# Two Helices and an Acidic Loop Against a Phosphopantetheinyl Transferase

The target is a 4'-phosphopantetheinyl transferase domain-containing protein from the yeast Komagataella. Enzymes of this family attach a phosphopantetheine arm to carrier proteins.

Target sequence: MTVLGIGTDLIRKTRFETILTKHNYPNVTSSHVVRLAKRILHPEREYPLFLKSSKDCDKSQCVQLLAGSWCVKEALFKSLSYSDQQLFSFKDWFKLNDPKGRPFIMNQDYFTKHPNEEFLVSITHDGDYIASTVIRQQLNNA

The binder is a minibinder of 84 residues.

Starting design: GAEEARRLLEELFQLLQEIRYLRYTGDGSSEEISRIRDEFKDIFFEFLADDDFDDDDDFDDDDDDGDLDEAFRLYAKFQFYFNR

Predicted complex (target, then binder):
């Protein structure tokens, strides 16, 4: 195992809460909020969770999904090589939890180009803050 | 309005040029660099909250929002120069 990069990020959920509140989302439909969510969230693995939370009128969960996805992807970005940073887009990556509840991050095109890399992910919350750490590492005997 | 969205994008572009200059020259203090990053993020989230790129209700045609895409492109370029 060789560490290739590390990234951290810290954000207040209120940055996203303010946006949703301005548009009265999810109480009222908003193309503005939907476009923003689609720009941040992976279309197949993350956006459907945001849409479900919206239909449930769960503003807190909508905020959590946006802020959490943003935070971990910022941390991921900082762990990437300079050339891969130039290719970065938020919606190309997704974060899910494995069956034991551990977060992981994925982008199929990235791992096609880098089959011997892995990302270690840790996410924590305290009040309005979300913090994420991402370690990019090389696997042995790849 | 729409003029506000364009003003915010122009401010983002100006901050991008500033961080690019400081990284190219090596001149900025860590405090100055942090202030520019904080200002960029504040303006970026102000743009994201702005109603202006929502003034047409033509949601069906728009998988590509030019102003939103431009803002995210400026953000990615800024993060690239900030993290050098």
């Amino acid at each position: 195992m060789t560490v290739l990069g590390i990234g951290t990020d810290l954000i207040r959920k209120t940055r996203f809460e303010t946006i949703l509140t301005k548009h009265n989302y999810p109480n009222v439909t908003s193309s503005h909020v939907v476009r923003l969510a689609k720009r941040i969230l992976h279309p197949e693995r993350e956006y459907p969770l945001f849409l479900k939370s919206s239909k449930d009128c769960d503003k807190s969960q909508c905020v959590q999904l946006l802020a959490g996805s943003w935070c971990v992807k910022e941390a991921l970005f900082k762990s990437l090589s300079y050339s891969d940073q130039q290719l970065f887009s938020f919606k190309d990556w997704f974060k899910l939890n494995d069956p034991k509840g551990r977060p992981f991050i994925m982008n199929q095109d990235y791992f096609t180009k880098h089959p011997n890399e892995e990302f270690l992910v840790s996410i924590t919350h305290d009040g309005d803050y979300i913090a994420s750490t991402v370690i990019r590492q090389q696997l042995n005997n790849a | 309005g729409a003029e506000e969205a364009r003003r915010l994008l122009e401010e983002l572009f100006q901050l991008l040029q500033e961080i690019r200059y400081l990284r190219y020259t090596g001149d900025g203090s860590s405090e100055e660099i942090s202030r520019i990053r904080d200002e960029f993020k504040d303006i970026f989230f102000e743009f994201l909250a702005d109603d202006d790129f929502d003034d047409d209700d033509d949601f069906d045609d728009d998988d590509d929002d030019g102003d939103l895409d431009e803002a995210f492109r400026l953000y990615a370029k800024f993060q690239f120069y900030f993290n050098r």

## How the starting design sits

Every structure and every effect on binding described here was computed by a structure prediction model, and none was measured.

The starting design meets the target through its helix 2, its helix 3 and the acidic loop between them. From helix 2, Phe45 lies against the target's Ile11, Arg15, Phe16 and Trp70, with Phe44 also on Trp70 and Asp42 in a salt bridge with Arg15. Leu48 sits on Ile19 and Leu36. The loop runs past the target's Ser31, His32 and Arg35. On helix 3, Phe72 reaches Leu36, Arg39, Ile40, Trp70 and Phe90, while Tyr75, Gln79 and Phe80 continue along Glu74, Phe77, Tyr82 and Gln86.

Each trial below changed two residues of the parent sequence, meaning the best design so far. A variant became the new parent only if it was predicted to be better.

## The end of helix 2 and the end of helix 3

Trial 1 combined Ala49Arg + Asp58Asn. Ala49, late in helix 2, made backbone H-bonds to the target's Lys22 and His23, and Asp58, in the loop, had only slight contact with Arg35. The pair performed on par with the parent in silico, so the parent stayed. Arg49 gave up those H-bonds and lay against Thr18 and Ile19 instead, while Asn58 had no lasting contact. The longer side chain's new contacts may have offset the lost H-bonds.

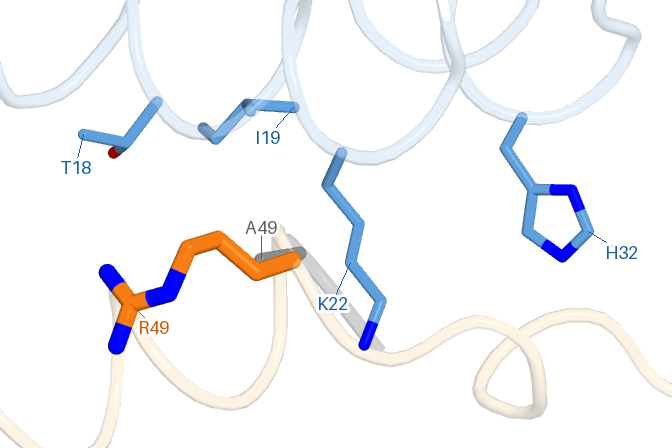
Ala49Arg in close-up, old side chain gray and new one orange, with the target's Thr18, Ile19, Lys22 and His32 in blue. Here and below, any dashes link polar atoms that lie close in one sampled model; the description keeps to bonds found in a majority of the models.

Trial 2 was Gln79Asn + Phe80Thr, near the end of helix 3. Gln79 H-bonded to the target's Glu74 and touched Phe77; Phe80 sat on Tyr82 and Gln86. Predicted affinity was essentially unchanged, and neither swap was kept. Asn79 held both of its predecessor's contacts, as might be expected from a side chain with the same amide group. Thr80, much smaller than Phe, kept only light contacts, while the binder's Asn83 gained an H-bond to Gln85.

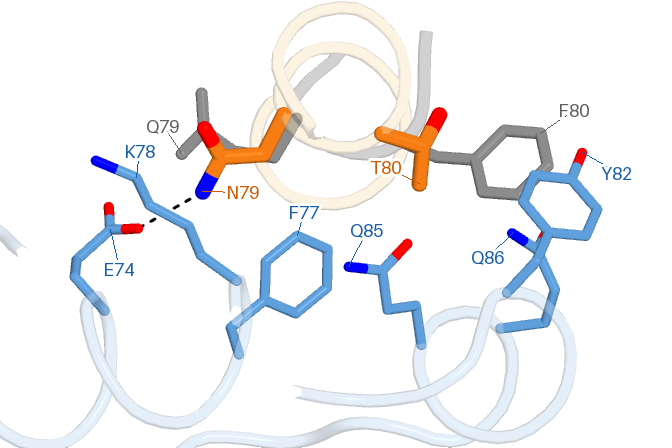
Gln79Asn and Phe80Thr beside the target's Glu74, Phe77, Lys78, Tyr82, Gln85 and Gln86.

## The Arg15 and Trp70 contacts, and two leucines

Trial 3 paired Asp42Gly + Phe45His on helix 2. Asp42 formed the salt bridge with the target's Arg15, and Phe45 filled the space among Ile11, Arg15, Phe16 and Trp70. The variant far underperformed the parent in silico and was dropped. The model did not settle on a reliable placement, so its new contacts cannot be read. The pair removed a negative charge facing Arg15 and put a smaller, more polar ring in a largely nonpolar spot; either change, or both, could be responsible.

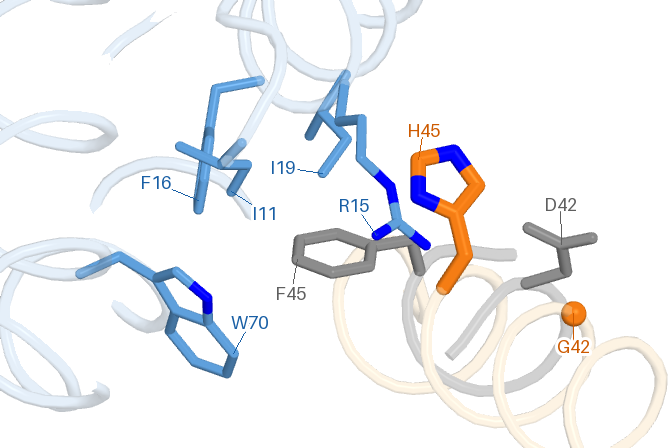
Asp42Gly and Phe45His near the target's Ile11, Arg15, Phe16, Ile19 and Trp70.

Trial 4 tested Leu48Ile + Leu68Val. Leu48, on helix 2, touched the target's Ile19 and Leu36 and made a backbone H-bond to His32; Leu68, on helix 3, lay on Arg35. The result was level with the parent, which remained in place. Ile48 kept Ile19 and the H-bond but lost Leu36, and Val68 moved to Arg39. Elsewhere, Asp54 gained a salt bridge with Arg39, while Ala49, Phe53 and Phe72 each lost a contact. Both new residues are still nonpolar, which may be why little changed.

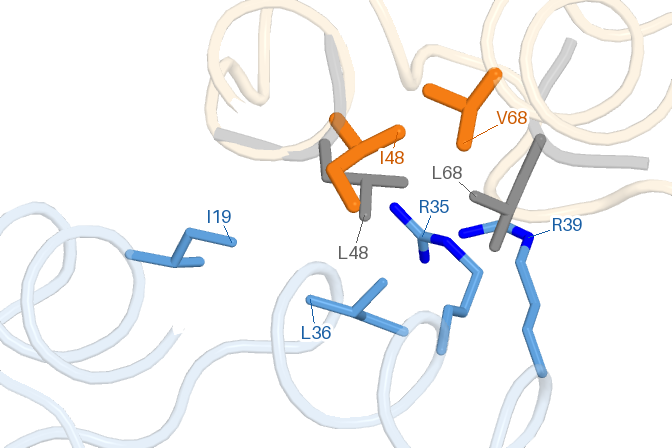
Leu48Ile and Leu68Val with the target's Ile19, Arg35, Leu36 and Arg39.

## Helix 3 and the chain's last residue

Trial 5 brought together Asp65Glu + Gln79Thr, both on helix 3. Asp65 held a salt bridge with the target's Arg35, and Gln79 had its H-bond to Glu74 and its contact with Phe77. This pair outperformed the parent in silico, and both swaps were carried forward. Glu65 had only faint contact with Arg35, and Thr79 sat against Phe77 and Lys78. Leu68 added Arg39 and Ala76 added Phe77, but Tyr75 lost its H-bond to Glu74. With polar contacts lost and modest ones gained, the contacts do not clearly explain the improvement, nor can it be assigned to one swap.

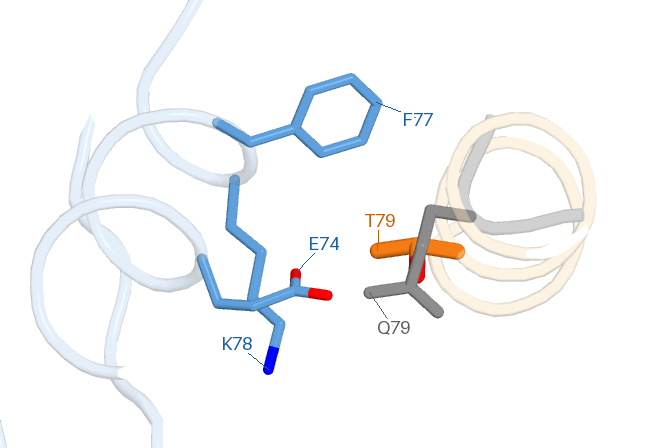
Gln79Thr in close-up against the target's Glu74, Phe77 and Lys78.

Trial 6 joined Phe53Leu, in the loop, + Arg84Thr, at the end of the chain. In the new parent, Phe53 had slight contact with the target's Arg35, and Arg84 both H-bonded to Tyr82 and lay on it. The variant was expected to reduce affinity severely, and the parent was retained. Leu53 actually gained contact with His32 and a backbone H-bond to Arg35, whereas Thr84 had no lasting contact. Thr is probably too short to replace Arg at Tyr82, though the trial does not separate the two swaps.

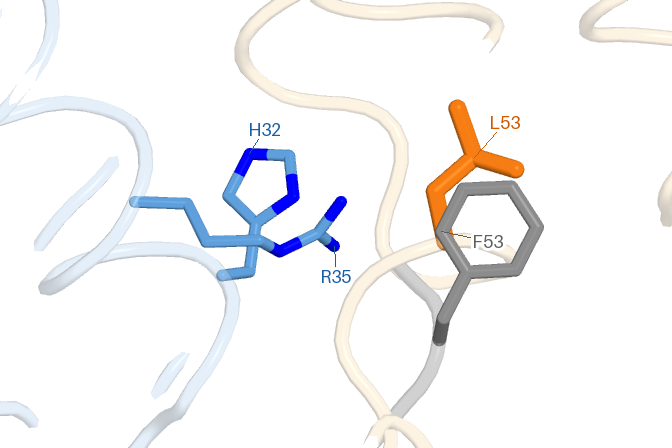
Phe53Leu in the loop, with the target's His32 and Arg35.

## Aromatic and leucine contacts on both helices

Trial 7 combined Phe45Val + Phe80Tyr. Phe45 still touched the target's Ile11, Arg15, Phe16 and Trp70, and Phe80 rested on Tyr82. The pair fell far below the parent in predicted performance and went no further. No dependable pose emerged from which to read contacts. Val is smaller than Phe and has no ring, so it may have left the space around Trp70 underfilled.

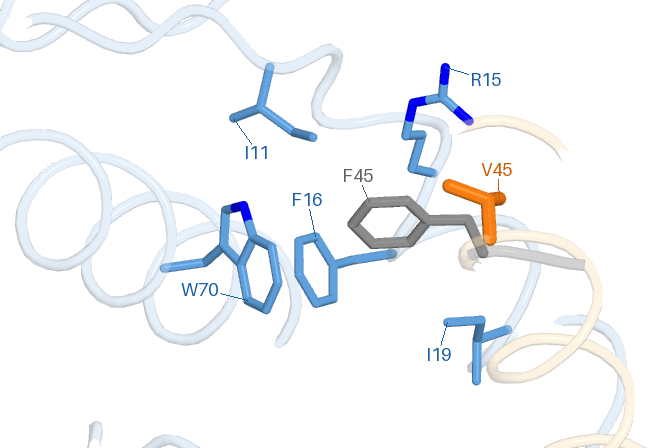
Phe45Val laid onto the earlier design's pose, near the target's Ile11, Arg15, Phe16, Ile19 and Trp70.

Trial 8 changed two helix 3 residues, Leu68Gln + Tyr75Leu. Leu68 covered the target's Arg35 and Arg39, and Tyr75 lay against Trp70 and Glu74. Predicted affinity dropped sharply, so the parent stood. Again the modelled placement was too uncertain to interpret. One swap made a nonpolar contact polar and the other took an aromatic ring away from Trp70; the trial cannot say which mattered more.

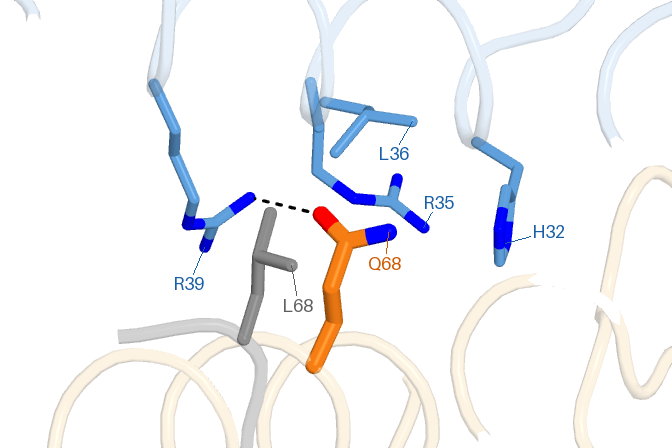
Leu68Gln in close-up, with the target's His32, Arg35, Leu36 and Arg39.

Trial 9 was Glu65Asp + Phe72Glu. Glu65 had only faint contact with the target's Arg35, while Phe72 touched Leu36, Arg39, Ile40, Trp70 and Phe90. The variant badly underperformed in silico and was set aside. Its position on the target was not predicted reliably. A likely reason is that Glu72 would place a negative charge among mostly nonpolar residues, although Asp65 came with it.

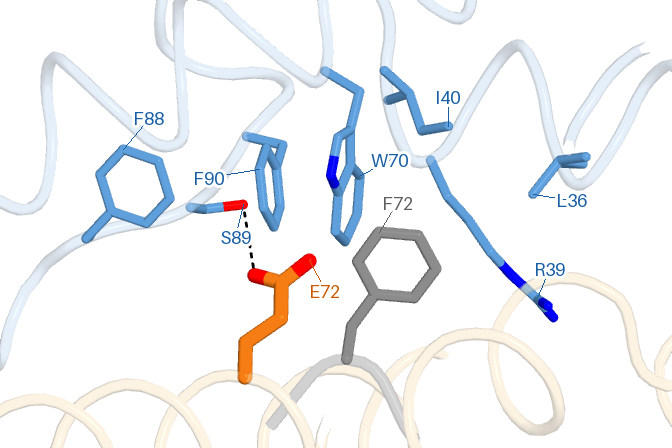
Phe72Glu among the target's Leu36, Arg39, Ile40, Trp70, Phe88, Ser89 and Phe90.

## From Arg35 to the Phe77 end of helix 3

Trial 10 paired Asp64Ile + Arg84Gln. Asp64, near the start of helix 3, formed a salt bridge with the target's Arg35, and Arg84 held Tyr82 by an H-bond and direct contact. The pair was expected to weaken binding greatly, leaving the parent unchanged. Ile64 still touched Arg35 but, being uncharged, could not form a salt bridge, and Gln84 had no lasting contact. Either loss could have contributed.

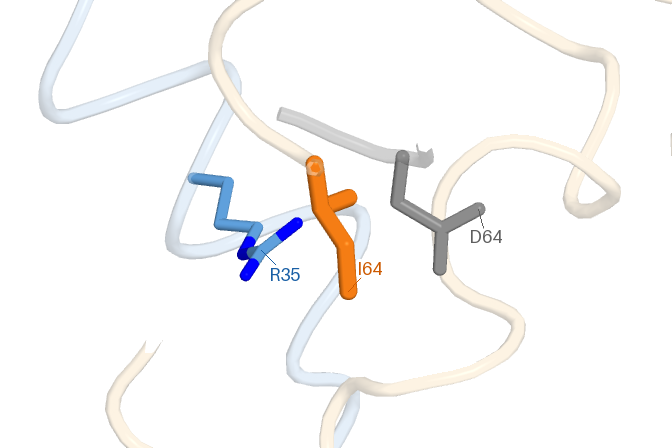
Asp64Ile beside the target's Arg35.

Trial 11 placed two swaps side by side on helix 3, Tyr75His + Ala76Leu. Tyr75 lay on the target's Trp70 and Glu74, and Ala76 touched Phe77. The pair is expected to enhance affinity, and it became the new parent. His75 kept both contacts and added an H-bond to Glu74, while Leu76 touched Phe77, Phe88 and Phe90. The larger nonpolar side chain at 76 plausibly helped, but the two swaps were not tested apart.

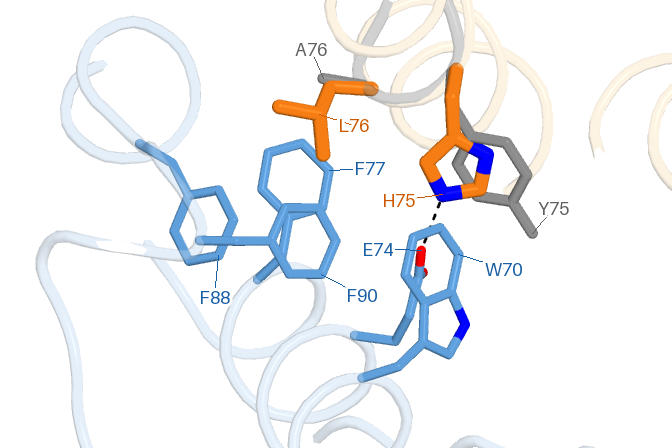
Tyr75His and Ala76Leu with the target's Trp70, Glu74, Phe77, Phe88 and Phe90.

## Helix 2 and the acidic loop

Trial 12 tested Phe45Trp + Phe80Tyr. Phe45 had its usual four partners, the target's Ile11, Arg15, Phe16 and Trp70, and Phe80 sat on Tyr82. In silico the variant matched the parent, which was kept. Trp45 held all four and added Ile19, and Tyr80 stayed on Tyr82. Asn83 also gained contact with Lys78. However, Lys41 lost an H-bond to the backbone of Leu10 and ended up near the like-charged Arg15, and Asp42 lost its salt bridge with Arg15. The gains and losses may have cancelled out.

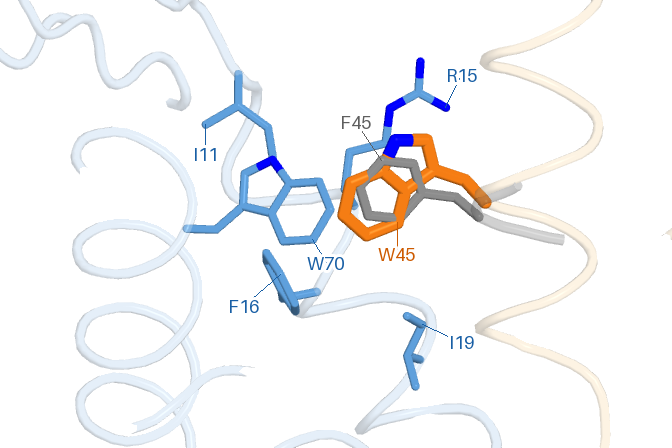
Phe45Trp from trial 12, with the target's Ile11, Arg15, Phe16, Ile19 and Trp70.

Trial 13 combined Phe44His + Asp55Glu. Phe44 lay on the target's Trp70, and Asp55, in the loop, had slight contact with Arg35. The variant was predicted to be far worse and was not carried forward. His44 still touched Trp70, and Glu55 made faint contact with Ser31. Lys41 lost its H-bond to Leu10's backbone, and His75 its direct contact with Glu74. The more polar His may suit Trp70 less well than Phe, but the contacts alone do not account for so large a drop.

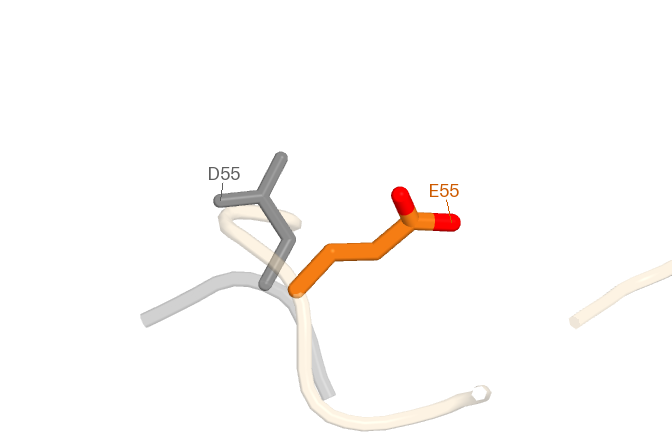
Asp55Glu in the loop, where no target residue is close enough to be drawn.

Trial 14 was Leu48Asn + Phe80Asp. Leu48 touched the target's Ile19 and Leu36 and made its backbone H-bond to His32; Phe80 rested on Tyr82. A steep loss of predicted affinity followed, and the parent held. Asn48 kept both nonpolar neighbors and an H-bond to His32, and Asp80 stayed on Tyr82 while gaining an H-bond to Gln86. His75 lost its direct contact with Glu74. Placing a polar amide against Ile19 and Leu36 may be costly, though most contacts survived and the size of the drop remains unexplained.

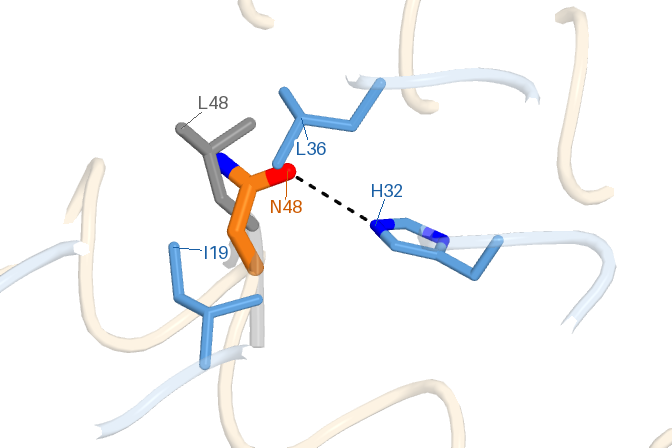
Leu48Asn between the target's Ile19, His32 and Leu36.

Trial 15 joined Phe45Trp + Phe53Leu. Phe45 had the same four target partners, and Phe53 had slight contact with Arg35. The computed result was no different in rank from the parent, so nothing changed. Trp45 again added Ile19, and Leu53 lay on His32. The Lys41 H-bond to Leu10's backbone and the Asp42 salt bridge with Arg15 were both lost. As in trial 12, the extra contact from the larger ring may have been balanced by these losses.

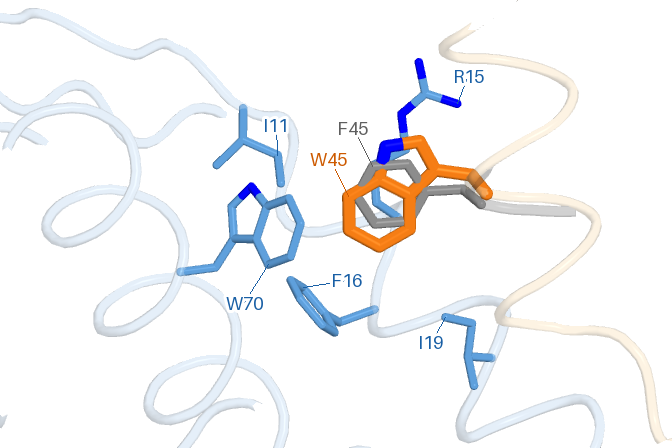
Phe45Trp from trial 15, shown with the target's Ile11, Arg15, Phe16, Ile19 and Trp70.

Trial 16 paired Phe45Trp + Asp61Val. Phe45 was in its familiar place against the target's Ile11, Arg15, Phe16 and Trp70, and Asp61, on helix 3, had no lasting contact. Predicted performance was again about equal, and the parent was left as it was. Trp45 reached Ile19 once more, with the same losses at Lys41 and Asp42 and with Lys41 close to Arg15. Val61 touched nothing steadily, which fits its having little effect.

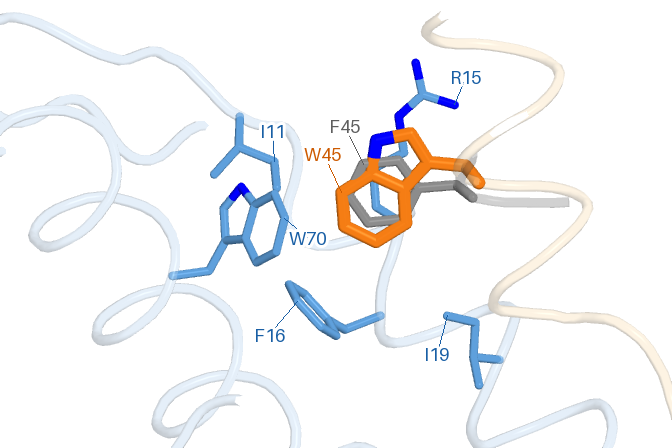
Phe45Trp from trial 16, facing the target's Ile11, Arg15, Phe16, Ile19 and Trp70.

## The final design

The best design overall was the parent that emerged from trial 11. It carries Asp65Glu + Gln79Thr + Tyr75His + Ala76Leu, and it outperformed the starting design in silico by a large margin.

Final design: GAEEARRLLEELFQLLQEIRYLRYTGDGSSEEISRIRDEFKDIFFEFLADDDFDDDDDFDDDDDEGDLDEAFRLHLKFTFYFNR

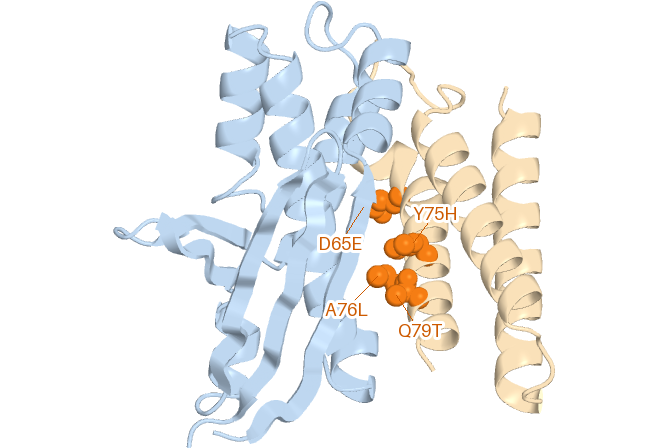
The whole final complex, target pale blue and binder pale orange, with the side chains that differ from the start as orange spheres.

## What this target wants from a binder

At the center of the site, around the target's Trp70, the predictions favor large, nonpolar aromatic side chains. At position 45, Phe and Trp ranked about equally, while the variants with His or Val fell far behind. Phe80Tyr accompanied Val in one trial and Trp in another, which makes Val the likelier cause of that drop. Phe is also favored at 44 and 72, although His44 and Glu72 were each tested alongside another swap.

Positions 48 and 68 appear to need nonpolar side chains. Ile48 and Val68 together cost nothing in the predictions, whereas the pairs containing Asn48 or Gln68 did much worse. Along the Glu74 to Phe90 stretch, the predictions favor His75 with Leu76 as a pair, and Thr79 arrived in an improved pair with Glu65. Position 80 accepted Thr and Tyr in some pairings, while Asp80 appeared only in a poor one.

Charge matters at the edges. Acidic residues at 42, 64 and 69 can face the target's Arg15, Arg35 and Arg39, but the Asp42 salt bridge was lost in all three Trp45 variants without a predicted penalty, so it may not be essential. Arg84 looks worth keeping for its hold on Tyr82: both variants that replaced it fell sharply, though neither tested it alone. Leu53 was tolerated beside Trp45, which adds some suspicion to the Arg84 swap in trial 6.

What the predictions advise against is shrinking the aromatic at 45, and probably also putting polar or charged groups where the binder meets Ile19, Leu36, Ile40 and Trp70.